Designing an antibody Fv against a biotin carboxylase N-terminal domain

The binder covers a largely hydrophobic patch of helices, edged by strands and loops, on a biotin carboxylase N-terminal domain-containing protein from Bacillota. All structures and outcomes here are computed, not measured.

Target sequence: MIHKLFVANRGEIALRILRTCREMGITCVIGYSKADKESLPVLLADEAVCIGDSLASDSYLNAGSIIQAACLCGCDAIHPGFGFLSENAEFARMVEACGLVFVGPRWQV

Starting design: VH: EVQLVESGAEVKKPGSSVKVSCKASGGTFRSYGLTWVRQAPGQGLEWVGGFFVFFGTANYAQKFQGRVTITADESTSTAYMELTSLTSEDTAVYYCARLFSSSDKNENPWGQGTLVTVSS VL: DIQLTQSPSSLSASVGDRVTITCQASQDVTIRFNWYQQKPGKAPNLLIYDTSNLLTGVPSRFRGSGSGTDFTFTISSLQPEDIATYYCQQISLTSRTFGQGTRLEIK

Here is the predicted structure of the unmutated complex.
């Protein structure tokens, strides 16, 4: 059972995941780039953590930064949303190797 | 269950180095986030550094930057903390611990502590 | 670098008393805030994680609360086995610092 979920996405995708977490009673941590600090998901989140600089390669595509932030936050799962690392099999494998549940399109299919 | 067993007590001279080991069992060592904490006699807890085994990445407290190195050997499930240029101020018990996850509600694994005494 | 200041540094209380320890951070805590209990000669034990959650097996007389820079630890009715030193801890992306500790004794 997932107790605390790290979301590695932004915008409407992050908002939908946040809403679902609240409906399910799951604590949701929003991981965001510097450019998204004032975005609605971050302002509405239970917890939010900056995972890197404004470029996606420095943030939403940085597997190491995402996974280490999730571990530090005490999360037991990561949801990458859609796009970015959501369909990256190596990322899913790294998440699981670090003892976390991968929640994404592969899991939904 | 996860267990952490540390190396034995050490007596060191000023200016030397010490390397404390922390052997893990009962879990998947590669997945560990590790924390090193020390406690001087009669003093509080002081964070030394953290380490993620899978990534091989370390973060050190500013006070210890440049004097501490944290490493791990996956083949032996053992982490190491090496502190150089020792002074009497480094006399302390050194603990290793696993970073607590929300899914680990039943366990908070710490090593038993390693006393390091620095004296001339 | 986030500094944590606990108040008081030490206190004595009677069995049955309500005990309150506060912890103030030099800046907003960004990730996690925990409370530990340490008895003499032993490694610290985690009591409360993520501000207010009790670790399994921790008695319900222990409570944590707070946000931002101000955090509080309470024992609702002090018991003899609660004699210990208590530490707050914050975790951020770059550091994991502890408060200086609060020594709790029974009168």
């Amino acid at each position: 059972m997932i107790h605390k979920l790290f979301v590695a996405n932004r915008g409407e995708i992050a908002l939908r995941i946040l809403r679902t977490c609240r409906e399910m009673g799951i604590t949701c941590v929003i991981g965001y780039s510097k450019a998204d600090k004032e975005s609605l998901p971050v302002l509405l989140a239970d917890e939010a953590v900056c995972i890197g600089d404004s470029l996606a390669s420095d943030s939403y595509l940085n597997a190491g930064s995402i996974i280490q932030a999730a571990c530090l936050c005490g999360c037991d799962a990561i949801h990458p949303g859609f796009g970015f690392l959501s369909e990256n099999a190596e990322f899913a494998r790294m998440v699981e190797a670090c003892g976390l549940v991968f929640v994404g399109p592969r899991w939904q299919v | 269950e996860v267990q952490l067993v540390e190396s034995g007590a050490e007596v060191k001279k000023p200016g030397s180095s010490v390397k404390v080991s922390c052997k893990a069992s009962g879990g998947t060592f590669r997945s560990y986030g590790l924390t090193w904490v020390r406690q001087a006699p009669g003093q509080g807890l002081e964070w030394v550094g953290g380490f993620f085994v899978f990534f091989g990445t370390a973060n050190y407290a500013q006070k210890f930057q440049g004097r501490v190195t944290i490493t791990a050997d996956e083949s032996t499930s053992t982490a190491y903390m090496e502190l150089t240029s020792l002074t009497s101020e480094d006399t302390a018990v050194y603990y290793c611990a696993r970073l607590f996850s929300s899914s680990d509600k039943n366990e908070n694994p710490w090593g038993q502590g390693t006393l390091v005494t620095v004296s001339s | 670098d986030i500094q944590l200041t606990q108040s008081p540094s030490s206190l004595s209380a009677s069995v049955g008393d309500r005990v309150t320890i506060t912890c103030q951070a030099s800046q907003d805590v960004t990730i996690r805030f925990n409370w530990y209990q340490q008895k003499p000669g032993k490694a610290p034990n985690l009591l409360i994680y993520d501000t207010s959650n009790l670790l399994t097996g921790v008695p319900s007389r222990f409570r944590g609360s707070g946000s931002g820079t101000d955090f509080t630890f309470t024992i609702s009715s002090l018991q003899p086995e609660d004699i210990a030193t208590y530490y707050c801890q914050q975790i951020s992306l770059t550091s994991r610092t502890f408060g200086q500790g609060t020594r709790l004794e029974i009168k």

Numbering is sequential along each chain. Each round mutates the running best, initially the starting design.

Round 1. Could you say whether heavy-chain p.Ser103Ile with light-chain p.Ile31Trp and p.Arg32Ala is likely to hurt the interaction? Prediction: yes, badly. In CDR-L1, Ile31 rests against target Val49, Leu72 and Cys73, and Arg32 against Cys73, while heavy-chain Ser103 grazes target Asp76. The variant has no reliable pose. Tryptophan may crowd this patch, but the three effects cannot be separated.

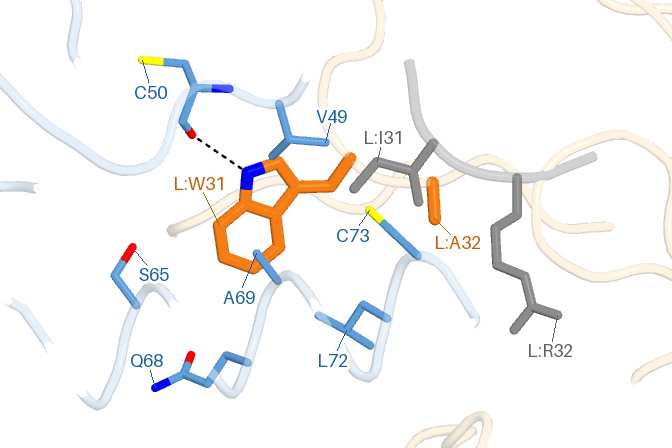
Light-chain p.Ile31Trp and p.Arg32Ala near target Val49, Leu72 and Cys73, with old side chains gray, new ones orange and target residues blue. In every panel, a dashed line is a polar contact in that particular model; the text follows the consensus of the predictions, so the two can differ.

Round 2. Where does heavy-chain p.Leu99His with light-chain p.Ile91Leu and p.Leu93Glu land relative to the running best? Prediction: far below it. The original CDR3 side chains cover hydrophobic ground: Leu99 on target Cys71 and Leu72, Ile91 on Leu72, and Leu93 on Val49 and Ala69. No dependable complex emerges, perhaps because polar groups are costly to bury here.

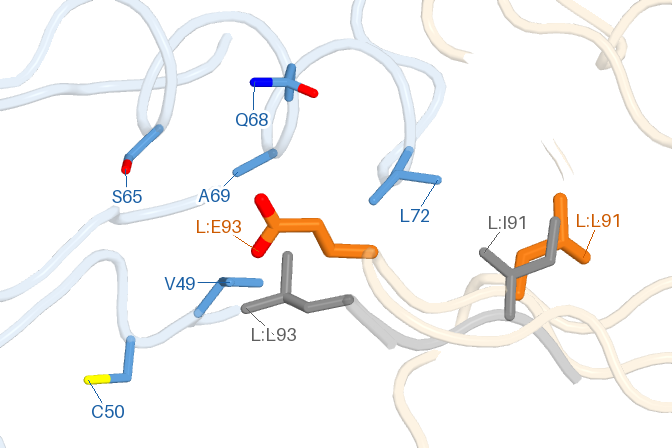
Light-chain p.Leu93Glu and p.Ile91Leu, overlaid on the earlier pose, near target Val49, Ala69 and Leu72.

Round 3. Would heavy-chain p.Leu99Ile with light-chain p.Ile31Leu and p.Ile91Leu raise or lower binding? Prediction: lower it sharply. All three positions touch target Leu72, and the variant cannot be placed with confidence. These swaps preserve hydrophobicity and move only a branch point, suggesting that shape matters somewhere in this cluster.

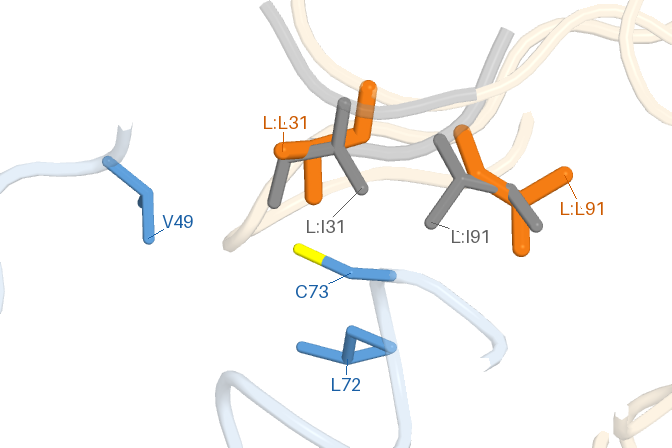
Light-chain p.Ile31Leu and p.Ile91Leu beside target Val49, Leu72 and Cys73.

Round 4. Tighter or looser binding after heavy-chain p.Phe52Tyr? Prediction: much looser. This CDR-H2 ring lies against target Gln68, Cys71 and Leu72, and one added hydroxyl leaves the pose uncertain. The site plausibly lacks room or a hydrogen-bond partner for it.

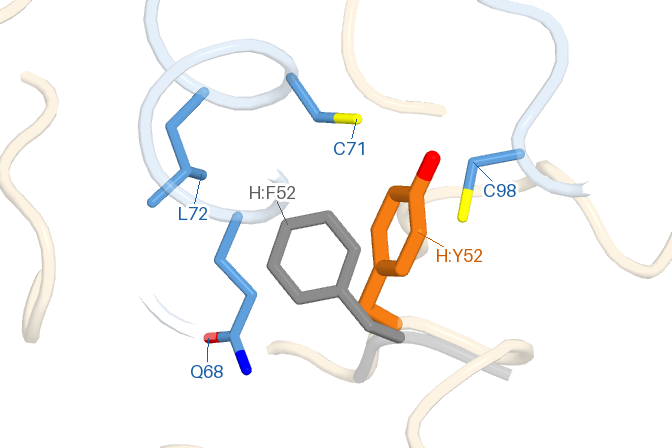
Heavy-chain p.Phe52Tyr among target Gln68, Cys71, Leu72 and Cys98.

Round 5. Do heavy-chain p.Phe55Leu and p.Ser101Arg with light-chain p.Ile31Leu leave affinity intact? Prediction: affinity actually increases, making this the running best. The pose shifts. In CDR-H2, Leu55 keeps target Ile67, Gln68 and Cys98 but gives up phenylalanine's contacts with Gly64 and Met94. In CDR-H3, Ser101 only brushed target Gly74 and Cys75, whereas the longer arginine hydrogen-bonds to the Cys98 backbone. Light-chain Leu31 keeps its predecessor's partners. The new bond may help, though no mutation is tested alone.

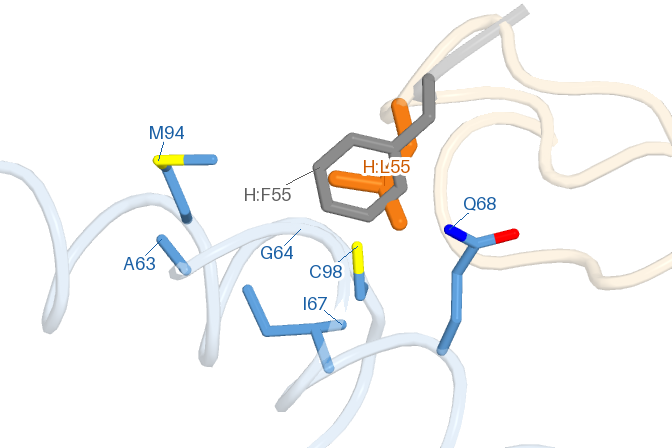
Heavy-chain p.Phe55Leu near target Gly64, Ile67, Gln68, Met94 and Cys98.

Round 6. Are heavy-chain p.Arg30His and p.Leu55Glu with light-chain p.Leu93Ile likely to hurt the interaction? Prediction: yes, severely. Heavy-chain position 30 trades target Ala97 for Cys98 and Gly99, adding a hydrogen bond to the Cys98 backbone, and light-chain Ile93 keeps Val49 and Ala69. Glu55, however, loses leucine's packing and only skims the target helix. Heavy-chain Thr57 also loses its hydrogen bond to target Gln68. Putting charge on a hydrophobic patch is the likeliest cause.

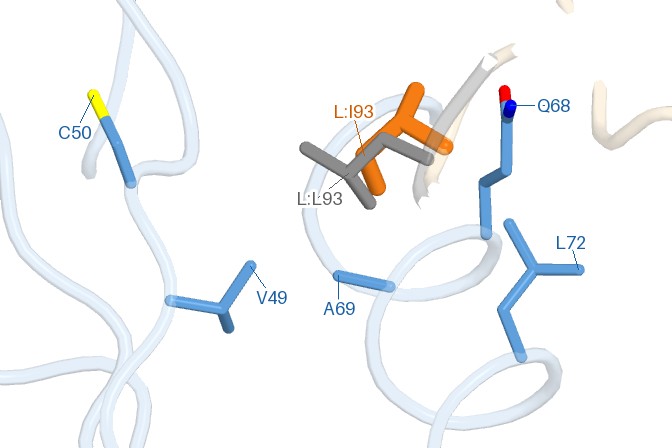
Light-chain p.Leu93Ile near target Val49, Ala69 and Leu72.

Round 7. Where does light-chain p.Asp50Phe land relative to the running best? Prediction: far below it. Asp50 in CDR-L2 forms a salt bridge with target Lys4, and the variant finds no convincing pose. Either the lost charge or a bulky ring at this polar edge could be responsible.

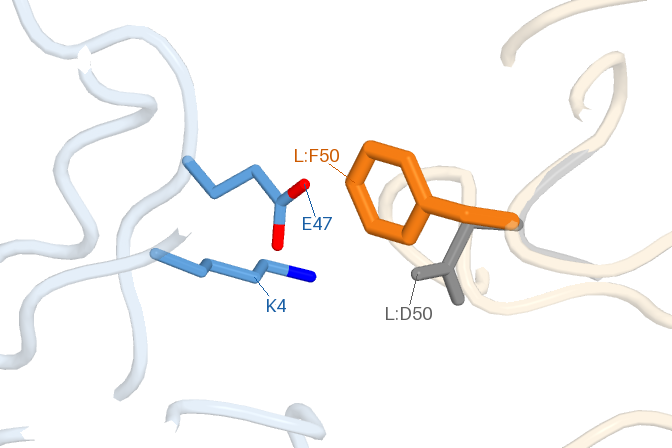
Light-chain p.Asp50Phe, overlaid on the earlier pose, near target Lys4 and Glu47.

Round 8. Would heavy-chain p.Phe52Asn and p.Arg101His with light-chain p.Leu93Trp raise or lower binding? Prediction: lower it greatly. The mutations remove the ring on target Cys71 and Leu72, shorten the side chain reaching Cys98, and add bulk over Val49 and Ala69. No trustworthy pose results. Together with round 4, this hints that heavy-chain position 52 prefers a nonpolar ring.

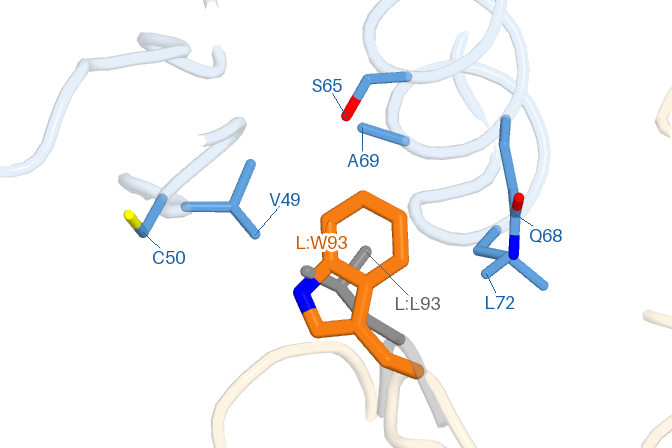
Light-chain p.Leu93Trp beside target Val49, Cys50, Ala69 and Leu72.

Round 9. Tighter or looser binding after heavy-chain p.Ser31Tyr and p.Leu99Met with light-chain p.Leu31Tyr? Prediction: far looser. Heavy-chain Ser31 in CDR-H1 sits against target Cys98, and both leucines touch target Leu72. The variant's placement is unresolved. Two new rings may overfill close contacts, although the methionine could also contribute.

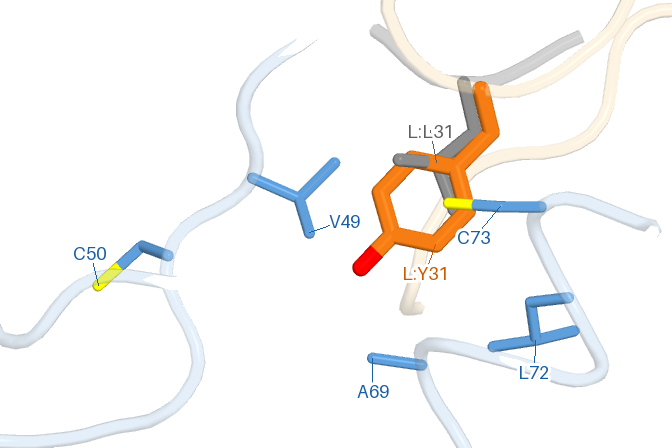
Light-chain p.Leu31Tyr near target Val49, Leu72 and Cys73.

Round 10. Does heavy-chain p.Phe54Tyr leave affinity intact? Prediction: affinity rises, and this becomes the running best. Both rings lie on target Met94, Ala97 and Cys98, so the contacts do not explain the gain. This CDR-H2 position may be exposed enough to keep a hydroxyl in water.

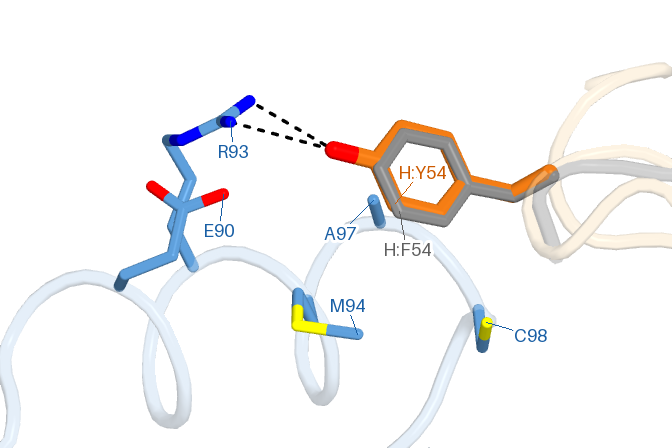
Heavy-chain p.Phe54Tyr near target Glu90, Arg93, Met94, Ala97 and Cys98.

Round 11. Could you say whether heavy-chain p.Ser31Thr and p.Tyr54Phe with light-chain p.Leu93Trp are likely to hurt the interaction? Prediction: yes, they do. Thr31 adds target Gly99, and Phe54 keeps the same partners. Trp93 adds target Gln68, Leu72 and a hydrogen bond to the Cys50 backbone. Yet heavy-chain Leu99 loses target Cys71, and light-chain Ile91 loses Leu72. Undoing round 10 probably costs something, and tryptophan may displace its neighbors.

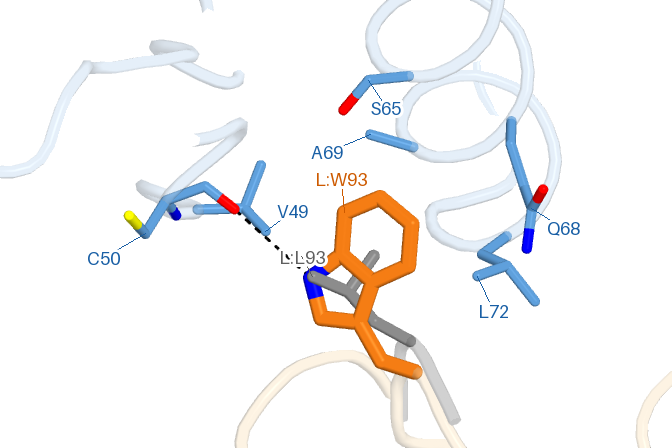
Light-chain p.Leu93Trp near target Val49, Cys50, Gln68, Ala69 and Leu72.

Round 12. Where does heavy-chain p.Gly33His land relative to the running best? Prediction: below it. This CDR-H1 glycine makes no lasting contact, and histidine only brushes target Leu72. Meanwhile, heavy-chain Leu99 loses target Cys71, and heavy-chain Ser102 loses its backbone-to-backbone hydrogen bond with Gly74. The added bulk seems to disturb CDR-H3.

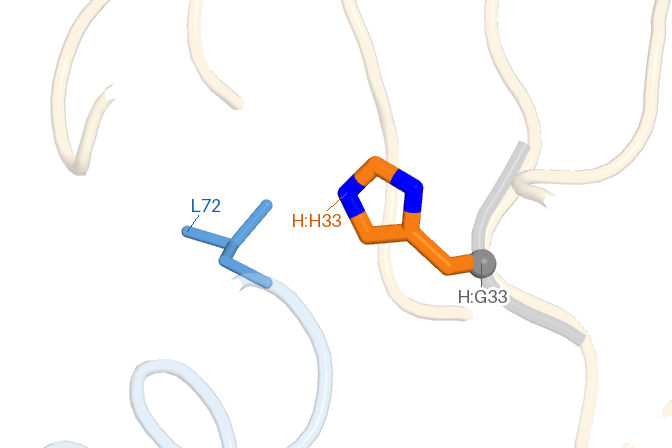
Heavy-chain p.Gly33His beside target Leu72.

Round 13. Would heavy-chain p.Ser102Pro and p.Asn108Asp with light-chain p.Asn53Tyr raise or lower binding? Prediction: raise it, giving a new running best. Pro102 lies against target Gly74, replacing serine's hydrogen bonds, while the other two positions make no steady contact before or after. Heavy-chain Asn59 gains a hydrogen bond to target Gln68, and heavy-chain Arg101 reaches Cys71 as Leu99 leaves it. Light-chain Arg32 no longer sits near the like charge of target Lys4. Light-chain Asp50 loses its salt bridge, so that bond alone may not explain round 7. Proline may stiffen CDR-H3 usefully, but its contribution is not isolated.

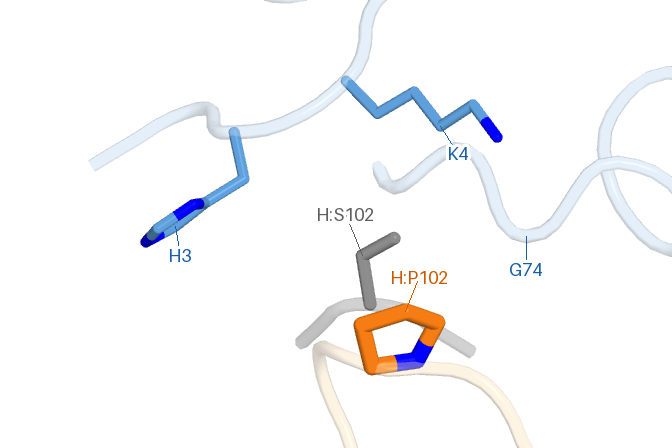
Heavy-chain p.Ser102Pro near target His3, Lys4 and Gly74.

Round 14. Tighter or looser binding after heavy-chain p.Tyr32Phe? Prediction: neither, really, so the running best stays. Neither ring makes steady contact from this CDR-H1 position. The hydrogen bond from heavy-chain Asn59 to target Gln68 disappears, apparently at little cost.

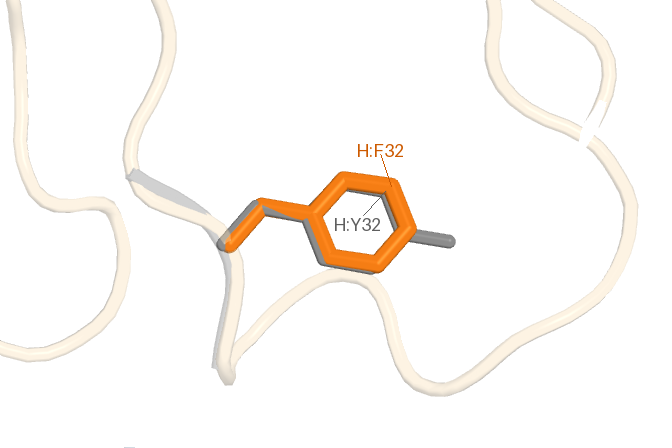
Heavy-chain p.Tyr32Phe, with no target residue close enough to draw.

Round 15. Does light-chain p.Ser92Gly leave affinity intact? Prediction: yes, it is about the same, and the mutation is not kept. Serine and glycine in CDR-L3 both just graze target Leu72. Neighboring Ile91 loses its contact with that leucine without an evident penalty.

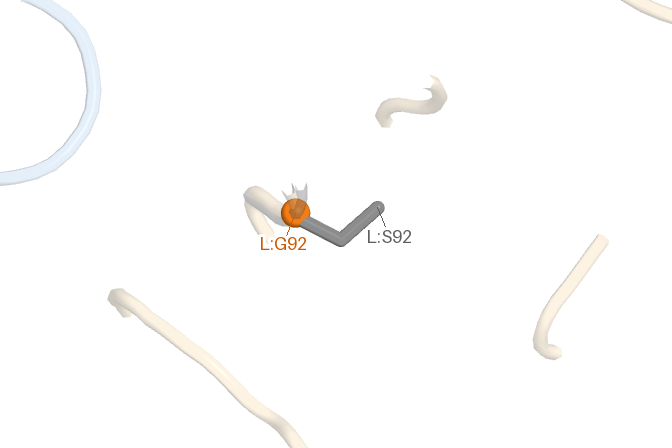
Light-chain p.Ser92Gly, with no target residue near enough to show.

The overall best comes from round 13 and includes the mutations of rounds 5 and 10. It is predicted to bind far better than the starting design, with a confidently modelled interface.

Final design: VH: EVQLVESGAEVKKPGSSVKVSCKASGGTFRSYGLTWVRQAPGQGLEWVGGFFVYLGTANYAQKFQGRVTITADESTSTAYMELTSLTSEDTAVYYCARLFRPSDKNEDPWGQGTLVTVSS VL: DIQLTQSPSSLSASVGDRVTITCQASQDVTLRFNWYQQKPGKAPNLLIYDTSYLLTGVPSRFRGSGSGTDFTFTISSLQPEDIATYYCQQISLTSRTFGQGTRLEIK

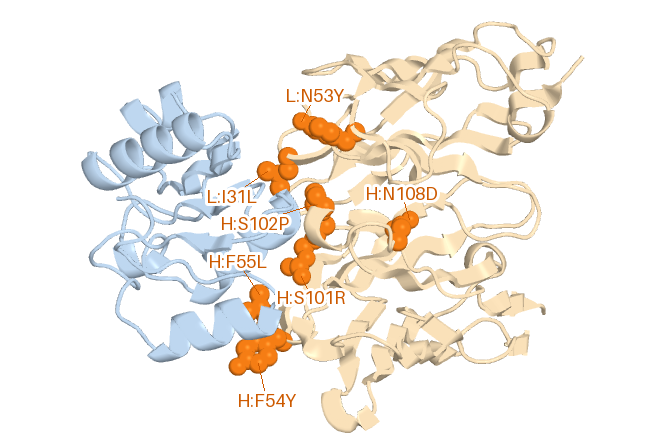
The final complex, with the target pale blue, the binder pale orange and side chains that differ from the start as orange spheres.

The predictions favor close hydrophobic cover of target Leu72 and its neighbors by heavy-chain Phe52 and Leu99 and light-chain Leu31 and Ile91, with light-chain Leu93 on Val49 and Ala69. Around target Cys98, they favor tyrosine at heavy-chain 54 and a nonpolar side chain such as leucine at 55. Polar contacts complete the interface: heavy-chain Thr57 and Asn59 bond to target Gln68, and heavy-chain Arg101 to the Cys98 backbone, while heavy-chain Pro102 meets Gly74. Several of these preferences rest only on combined mutations.

The clearest things to avoid are a hydroxyl on the heavy-chain 52 ring, bulk at heavy-chain 33 and phenylalanine at light-chain 50. Less certainly, the predictions disfavor charge at heavy-chain 55 or light-chain 93, large rings at light-chain 31 or 93, and replacing heavy-chain Leu99.